# An antibody Fv against a putative esterase

The target, a putative esterase from Gammaproteobacteria, possibly one domain of it: MDQRLEQVIAHPLHQHLGIETIESESGKARLSIVVGDNVINPAGVFHGGVLYLLCDVCAYAGLLSQLGAHTEAVTHDIHVSVMRGARAGEVVVFESNPVRVGRRIAFIDVSARVDERLIASARVTKTLLDA

The starting antibody Fv, heavy and light variable domains: VH: EVQLQQSGPELVKPGASVKMSCKASGYTSDNGDMHWVKQKPGQGLEWIGYINTDNGFLKYNEKFKGKATLTSDKSSSTAYMELSSLTSEDSAVYYCARGRTMKYWGQGTLVTVSA VL: DIVMTQSPATLSVTPGDRVSLSCRASQSIRIRLHWYRQKSHESPRLLIKYTSTLLSGIPSRFSGSGSGSDFTLSINSVEPEDVGVYYCQNGLLIPHTFGSGTKLEIK

Backbone model:
């Protein structure tokens, strides 16, 4: 496992959110979370801001499996379309797929689902920086 | 409902390879996870791995790396598993199962490795 | 690898009995525990997902409980058609190992 991925998994914010697993392979990732009371919004559904953050985390986790050890990635932009909510106790799975990984910029699609129900779709753009 | 049709039984010699198929049909709105499971006669279930037939995301049980190779063809909704360097320990029924929680199961493919 | 330990190995019961099947994971799998039943000469069938969620078409006499590393499948009044081997599965951690199974028999 890439040490940067271990750092993502161990990060205090990500632990607080209750991420269960992050798996990464060939530029793709799968990230799962159970919607706990700590991640619902005032209306009692899965917090949109947490959803946006997890799209970004999932995209980064996937990119790490293709990223050279001395190349850093920072988020240029995120576009998220939220189509449905998720309720407390539901399991949300994020899946990232690279669309294009160039020399200086990467484009990554992310989906979020409860079982087969699509709740959100995102495009994440990462700027690639040589260390 | 999703239906999974697996390829027919195989009688093969030690050292050979076999490639079996699992074709999905029917309405599906699930993710495309296709799991493979081994069951030796009179024994329990062993998880081999899965492949997502939509995007190719792939994970193996380490025990089966080098033994099993999972592939898929999205256009035909078919997943494949190839077993290499067969021994008598590979004689089993092999199931495919679809869904994140393995809701849909194929009928199984019997592989018999005989000298 | 996570080890899933099921007990008992065999349960012989009379129709109408209440039974409990135990499954223990060697480390926490939170709620990501699934239960299957395999009848003789058939493919496994998913009964319960995520510890306690019954699949459509599964009789209400089946229930699941537990969390973390200790899980139970209960049948509150066993019917003859409930015979088979019951497997639990770790749905959280790769590899997604199965337990060794509990065979349910009618006396």
């Amino acid at each position: 496992m890439d040490q940067r991925l271990e750092q993502v998994i161990a990060h205090p914010l990500h632990q607080h959110l209750g991420i269960e697993t992050i798996e990464s392979e060939s530029g793709k990732a799968r990230l799962s979370i159970v919607v706990g009371d700590n991640v619902i919004n005032p209306a009692g559904v899965f917090h949109g801001g947490v959803l946006y953050l997890l799209c970004d985390v999932c995209a980064y986790a996937g990119l790490l499996s293709q990223l050279g050890a001395h190349t850093e990635a920072v988020t240029h932009d995120i576009h998220v379309s939220v189509m449905r909510g998720a309720r407390a106790g539901e399991v949300v799975v994020f899946e990232s797929n690279p669309v294009r990984v160039g020399r200086r910029i990467a484009f990554i699609d992310v989906s979020a689902r409860v079982d087969e129900r699509l709740i959100a779709s995102a495009r994440v753009t990462k700027t690639l920086l040589d260390a | 409902e999703v239906q999974l049709q697996q390829s027919g039984p195989e009688l093969v010699k030690p050292g050979a390879s076999v490639k079996m198929s699992c074709k999905a049909s029917g309405y599906t709105s699930d993710n495309g996870d296709m799991h493979w499971v081994k069951q030796k006669p009179g024994q329990g279930l062993e998880w081999i791995g899965y492949i997502n037939t939509d995007n190719g995301f792939l994970k193996y049980n380490e025990k089966f790396k080098g033994k099993a190779t999972l592939t898929s063809d999205k256009s035909s909704s078919t997943a494949y598993m190839e077993l290499s360097s067969l021994t008598s320990e590979d004689s089993a029924v092999y199931y495919c199962a679809r869904g994140r929680t393995m809701k849909y199961w194929g009928q199984g493919t019997l592989v018999t490795v005989s000298a | 690898d996570i080890v899933m330990t099921q007990s008992p190995a065999t349960l012989s019961v009379t129709p109408g009995d209440r039974v409990s099947l135990s499954c223990r994971a060697s480390q926490s799998i939170r709620i990501r525990l699934h239960w299957y039943r395999q009848k003789s000469h058939e493919s496994p069938r998913l009964l319960i997902k995520y510890t306690s969620t019954l699949l459509s078409g599964i009789p209400s006499r089946f229930s699941g409980s537990g969390s973390g590393s200790d899980f139970t499948l209960s049948i509150n009044s066993v019917e003859p058609e409930d015979v088979g081997v019951y497997y639990c599965q770790n749905g959280l951690l790769i590899p997604h190992t199965f337990g060794s199974g509990t065979k349910l028999e009618i006396k």

The site was a charged stretch of target strands and adjoining loops. The heavy chain faced target Glu23, Glu25, Lys28, Arg30, Glu95 and Asn97, while the light chain lay over Glu20, Thr21, Ser32, Val34 and Val91. Both chains reached target Asp115. Residues are numbered sequentially along each chain, not by an antibody convention.

All structures and effects on binding were computed from predictions of the interface, and none was measured. Each variant was built on the best design so far, called the reference, and compared with it.

## The light-chain loops and their neighbours

With light L92G, predicted binding deteriorated sharply versus the reference. Light Leu92, in CDR-L3, had rested against target Glu20 and Thr21, and the variant could not be placed on the target with confidence. Even polar residues offer carbon atoms for a leucine to cover. Glycine probably gave up that packing and may also have loosened the loop.

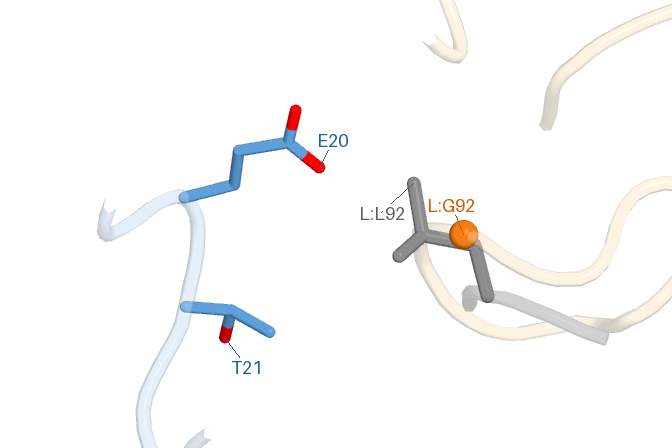
Light L92G beside target Glu20 and Thr21, with the old side chain in gray, the new residue in orange and the target's residues in blue. These views use one predicted model apiece and draw its polar contacts as dashes; the discussion ignores those that don't recur across predictions.

The verdict on heavy Y50K with light R32L, L92V and I94P was a much worse prediction. Heavy Tyr50 had hydrogen-bonded to target Glu23 and Arg30, and light Arg32 had formed a salt bridge with Glu20 and a hydrogen bond to Ser32. Leucine could make neither of arginine's bonds, lysine risked repelling target Arg30, and valine and proline reshaped CDR-L3. No reliable complex emerged, and no single swap could be blamed.

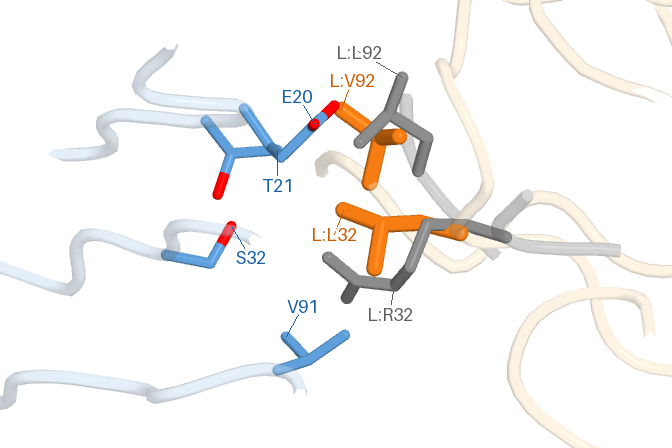
Light R32L and L92V near target Glu20, Thr21, Ser32 and Val91.

## The CDR-H3, CDR-H2 and CDR-L3 contacts

Once heavy R100T was introduced, the modelled interaction weakened. Heavy Arg100, in CDR-H3, had packed against target Val93, paired with Glu95 and hydrogen-bonded to the backbone of Asp115, although it sat close to the like charge of target Arg30. Threonine removed that repulsion but was probably too short to reach the same partners. Its own contacts remained uncertain.

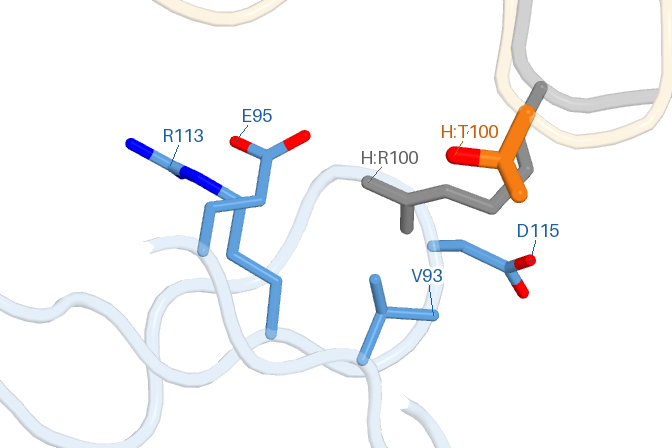
Heavy R100T with target Val93, Glu95, Arg113 and Asp115.

The next variant combined heavy S29T and F57R with light R30G and L92R, and predicted binding worsened greatly. Heavy Phe57 had lain across target Glu23, Glu25, Lys28 and Ala29, while light Arg30 had hydrogen-bonded to the backbone of Gly18 and leaned on Glu20. Heavy Ser29 had only grazed Glu116. The new arginines might have suited the nearby glutamates, yet no dependable binding mode appeared. Losing the phenyl ring, the light Arg30 side chain or the packing of light Leu92 could each have contributed.

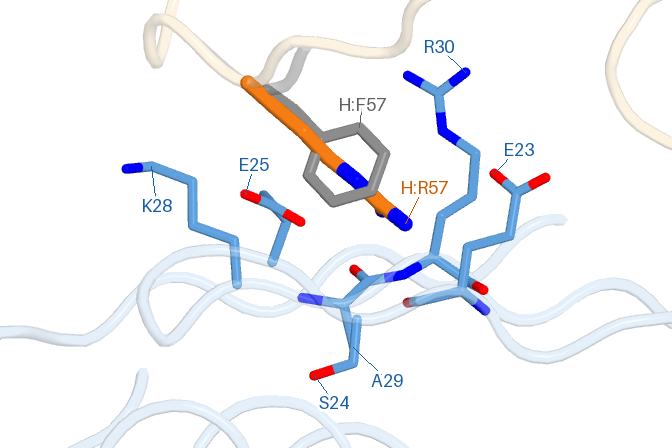
Heavy F57R, laid onto the reference's pose, among target Glu23, Glu25, Lys28 and Arg30.

For light L92E, computed binding fell far below the reference. The swap put a carboxylate where leucine had touched target Glu20 and Thr21. The complex was too uncertain to show new contacts, but repulsion from Glu20 and the loss of a nonpolar surface were plausible causes.

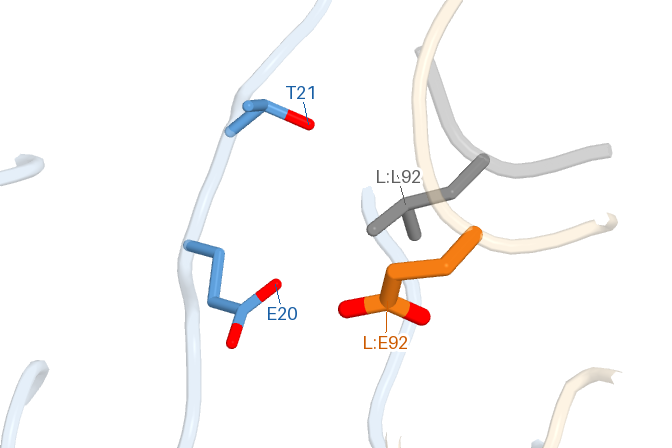
Light L92E next to target Glu20 and Thr21.

Summed up briefly, heavy N55E was predicted to be far worse. Heavy Asn55, in CDR-H2, had packed against target Lys28 and Asn97, with a backbone hydrogen bond to the first and a further hydrogen bond to the second. Glutamate might seem a natural partner for Lys28, but the variant found no convincing position. The site probably suited a short amide, which can both donate and accept hydrogen bonds, better than a longer acid.

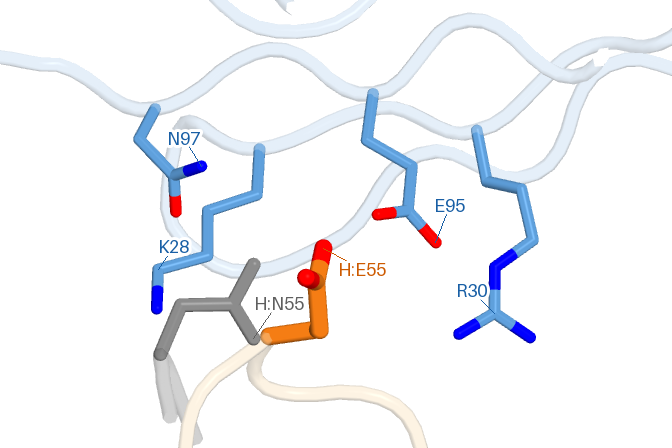
Heavy N55E with target Lys28, Arg30, Glu95 and Asn97.

When heavy R100Y was introduced, the predicted interaction strengthened greatly. Tyrosine packed against target Arg30, Val93 and Asp115, and a hydrogen bond to Glu95 replaced arginine's salt bridge. Elsewhere, light Arg32 gained packing against Glu20.

The likely explanation was that a neutral ring turned target Arg30 from a source of repulsion into a packing partner while still reaching Glu95. Threonine had also removed the charge and had fared worse, so size and shape apparently mattered too. This variant became the reference.

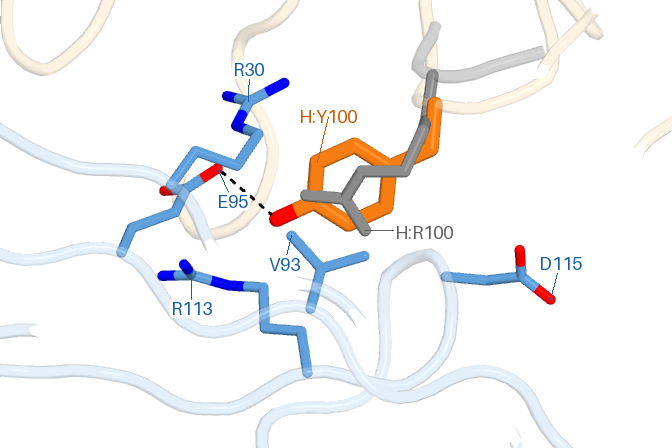
Heavy R100Y among target Arg30, Val93, Glu95, Arg113 and Asp115.

## The rim of the interface

Heavy G32A, D54G and G56L came together with light I94T, and predicted binding improved. None of the three heavy positions had touched the target steadily, and afterwards only heavy Ala32 brushed Glu116. Light Thr94 grazed target Glu23, as isoleucine had.

The larger changes lay elsewhere. Heavy Ser29 gained a hydrogen bond to the backbone of target Glu116, and heavy Asn31 settled against Arg113. Some packing was lost, including that of heavy Tyr100 on Asp115 and light Leu92 on Thr21. The swapped residues' own contacts did not explain the gain, which may have come from a shift in the loops. No swap could be credited alone, and all four were carried into the new reference.

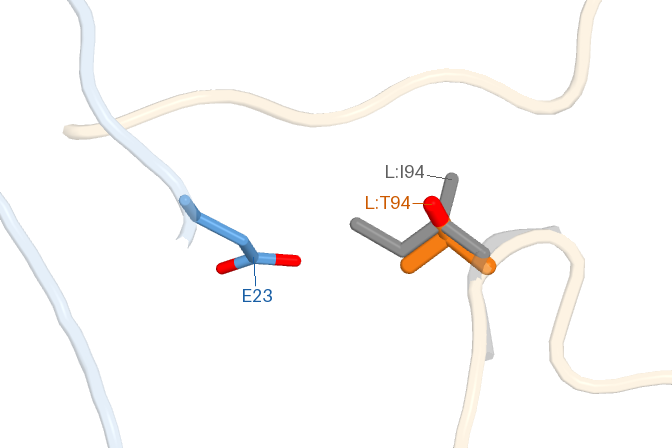
Light I94T beside target Glu23.

## The heavy-chain loops around target Arg30

With heavy Y50W, F57Y, L58S and Y100H, modelled binding deteriorated severely. In the reference, heavy Tyr50 hydrogen-bonded to target Glu23 and lay against Arg30, while heavy Tyr100 packed on Arg30, Val93 and Glu116 and hydrogen-bonded to Glu95 and Glu116. Heavy Leu58 scarcely reached Glu25. Every swapped ring stayed aromatic, yet the complex could not be modelled reliably. Ring size and the placement of polar groups may have mattered more than aromatic character.

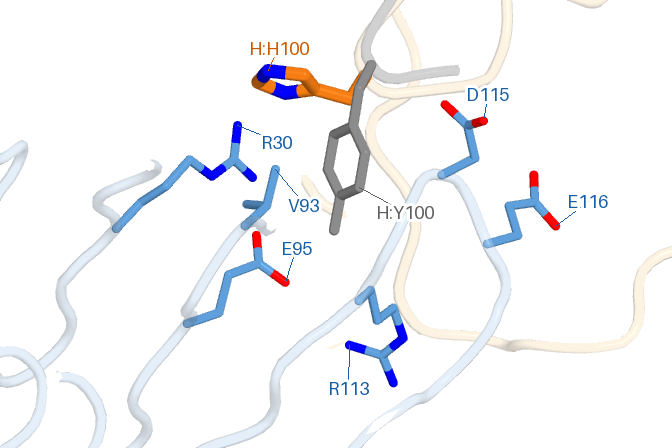
Heavy Y100H with target Arg30, Val93, Glu95 and Glu116.

The prediction for heavy S29R, Y50E and Y100D with light I31S was, in short, far worse. Acids replaced both tyrosines that had packed on target Arg30. They could in principle have paired with it, but they also faced Glu23 and Glu95, so repulsion was plausible. The swaps also put at risk heavy Ser29's bond to Glu116 and light Ile31's nonpolar contact with Val34. With no trustworthy structure, these causes could not be separated.

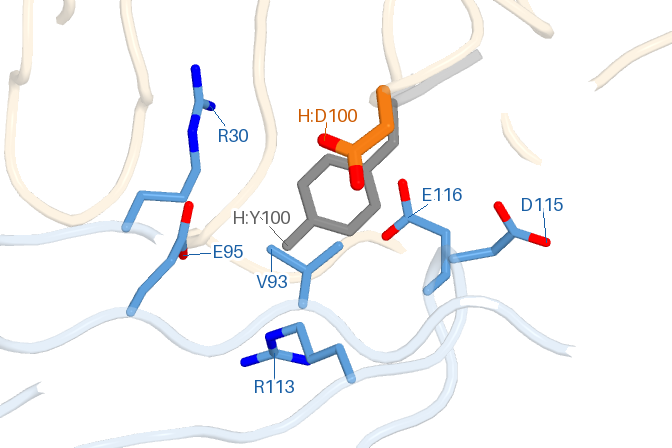
Heavy Y100D near target Arg30, Glu95, Asp115 and Glu116.

Once heavy F57R, K59Y and Y100H and light T94Y were in place, the computed interaction weakened drastically and its geometry became uncertain. Heavy Phe57 and Lys59 had both packed on target Glu23, which light Thr94 only skimmed. New tyrosines may have crowded that spot, and histidine may have fallen short of Glu95. F57R and Y100H had each appeared in an earlier unfavorable variant, but neither was tested alone.

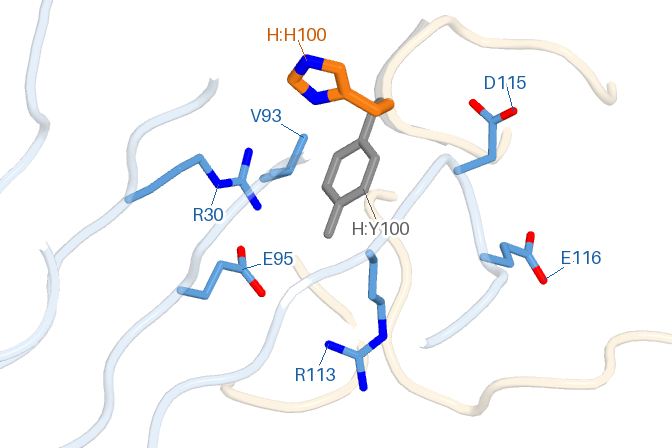
Heavy Y100H among target Arg30, Val93, Glu95 and Arg113.

Another variant carried heavy D33E, L58S and Y100A with light I31A, and predicted binding worsened markedly. Heavy Asp33 had formed a salt bridge with target Arg30 while sitting near the like charge of Glu95. Glutamate kept the charge but may have moved it unfavorably. The alanines presumably gave up packing on target Val93 and Val34, although no firm model was available to confirm this.

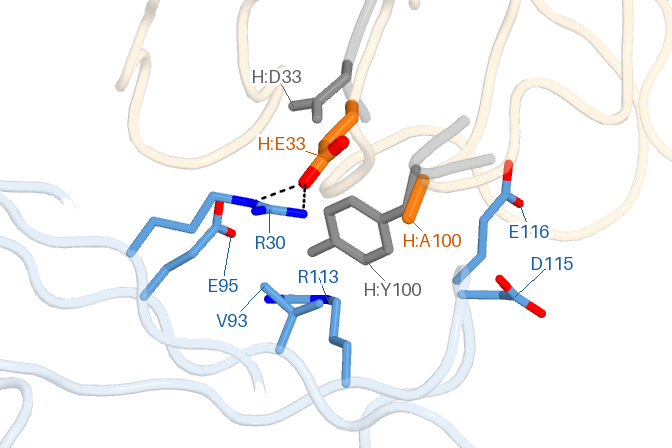
Heavy Y100A and D33E with target Arg30, Val93 and Glu95.

For heavy D33A, K59R, G99T and Y100Q, expected binding dropped far below the reference. Alanine could not keep the salt bridge to target Arg30, and glutamine offered hydrogen bonding without tyrosine's broad face. Threonine added bulk where heavy Gly99 had just reached Glu116, while arginine preserved the charge beside Glu23. The variant had no well-defined placement, leaving each swap's share unknown.

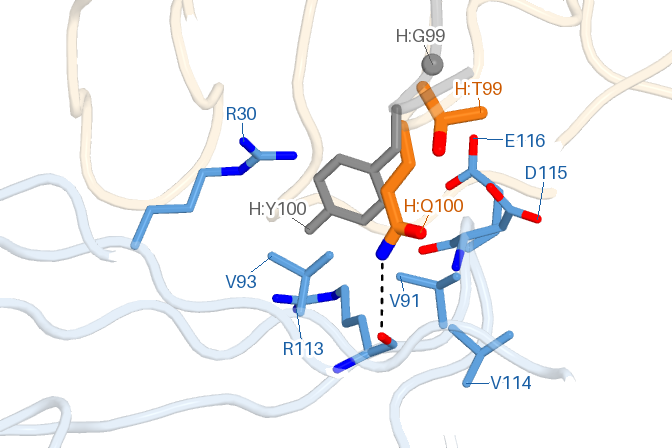
Heavy Y100Q and G99T near target Arg30, Val93, Asp115 and Glu116.

## The CDR1 loops and their neighbours

In a word, heavy N31Y with light R30K, R32Y and L92I was predicted to be neutral. Both light arginines had formed salt bridges with target Glu20, and both bridges disappeared. However, light Lys30 and Ile92 still packed on Glu20, and light Tyr32 kept a hydrogen bond to Ser32 while covering Val34 and Val91.

Heavy Tyr31 traded asparagine's hydrogen bond to target Glu95 for packing and stayed against Arg113. Heavy Ser29 lost its bond to Glu116, and the packing of heavy Tyr100 shifted from Glu116 to Glu95 and Asp115. New packing apparently offset the lost polar contacts, and the reference was retained.

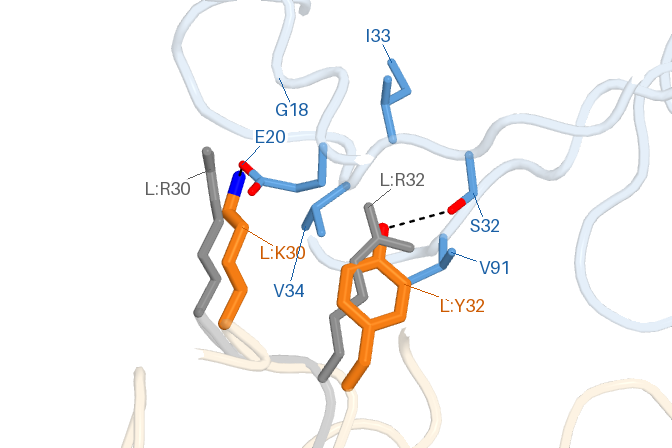
Light R32Y and R30K with target Glu20, Ser32, Val34 and Val91.

After heavy N31D, N55F, F57L and Y100W were introduced, the modelled interaction weakened sharply. Aspartate brought a negative charge to where heavy Asn31 had bonded to target Glu95, and phenylalanine lacked the amide heavy Asn55 had offered to Asn97. Leucine removed the ring lying over Glu23, Glu25 and Lys28, and tryptophan had more bulk than tyrosine but no hydroxyl. Any of these could explain why no confident complex was found.

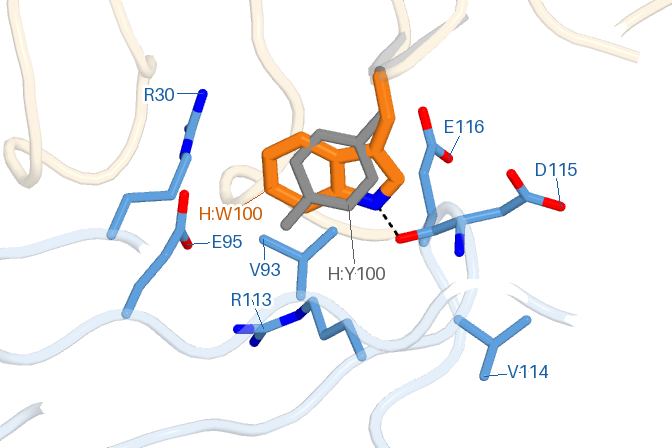
Heavy Y100W among target Arg30, Val93, Glu95, Asp115 and Glu116.

## What the target favors

The best design carried heavy G32A, D54G, G56L and R100Y with light I94T. It had a confidently modelled interface and was predicted to bind far better than the start.

Its sequence: VH: EVQLQQSGPELVKPGASVKMSCKASGYTSDNADMHWVKQKPGQGLEWIGYINTGNLFLKYNEKFKGKATLTSDKSSSTAYMELSSLTSEDSAVYYCARGYTMKYWGQGTLVTVSA VL: DIVMTQSPATLSVTPGDRVSLSCRASQSIRIRLHWYRQKSHESPRLLIKYTSTLLSGIPSRFSGSGSGSDFTLSINSVEPEDVGVYYCQNGLLTPHTFGSGTKLEIK

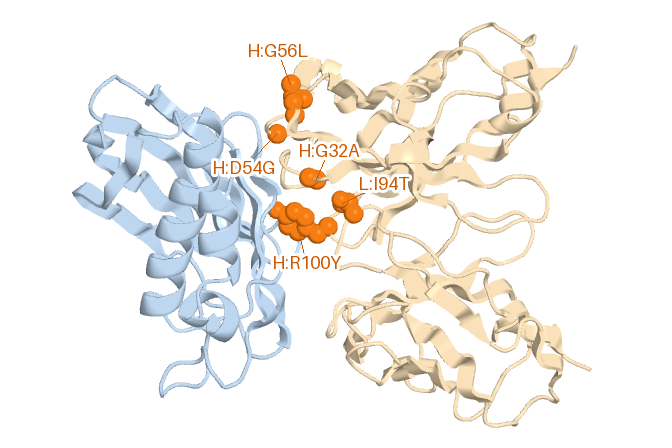
The whole final complex, with the target in pale blue, the binder in pale orange and the side chains that differ from the start as orange spheres.

The predictions favored tyrosine at heavy 100, a neutral ring able to cover target Arg30 and Val93 and bond to Glu95. They also favored a small amide at heavy 55 and a branched nonpolar side chain at light 92, either leucine or, alongside other swaps, isoleucine. Single swaps argued against threonine at heavy 100, glutamate at heavy 55, and glycine or glutamate at light 92.

Evidence elsewhere came only from combined swaps. It supported keeping heavy Asp33 and Tyr50 against target Arg30, heavy Phe57 over Glu23 and Glu25, and light Ile31 on Val34. The light-chain salt bridges to Glu20 appeared replaceable when other packing was gained. Although this surface was rich in charge, the predictions favored close packing with well-placed hydrogen bonds, and every variant that added an acid at a contact position fared far worse.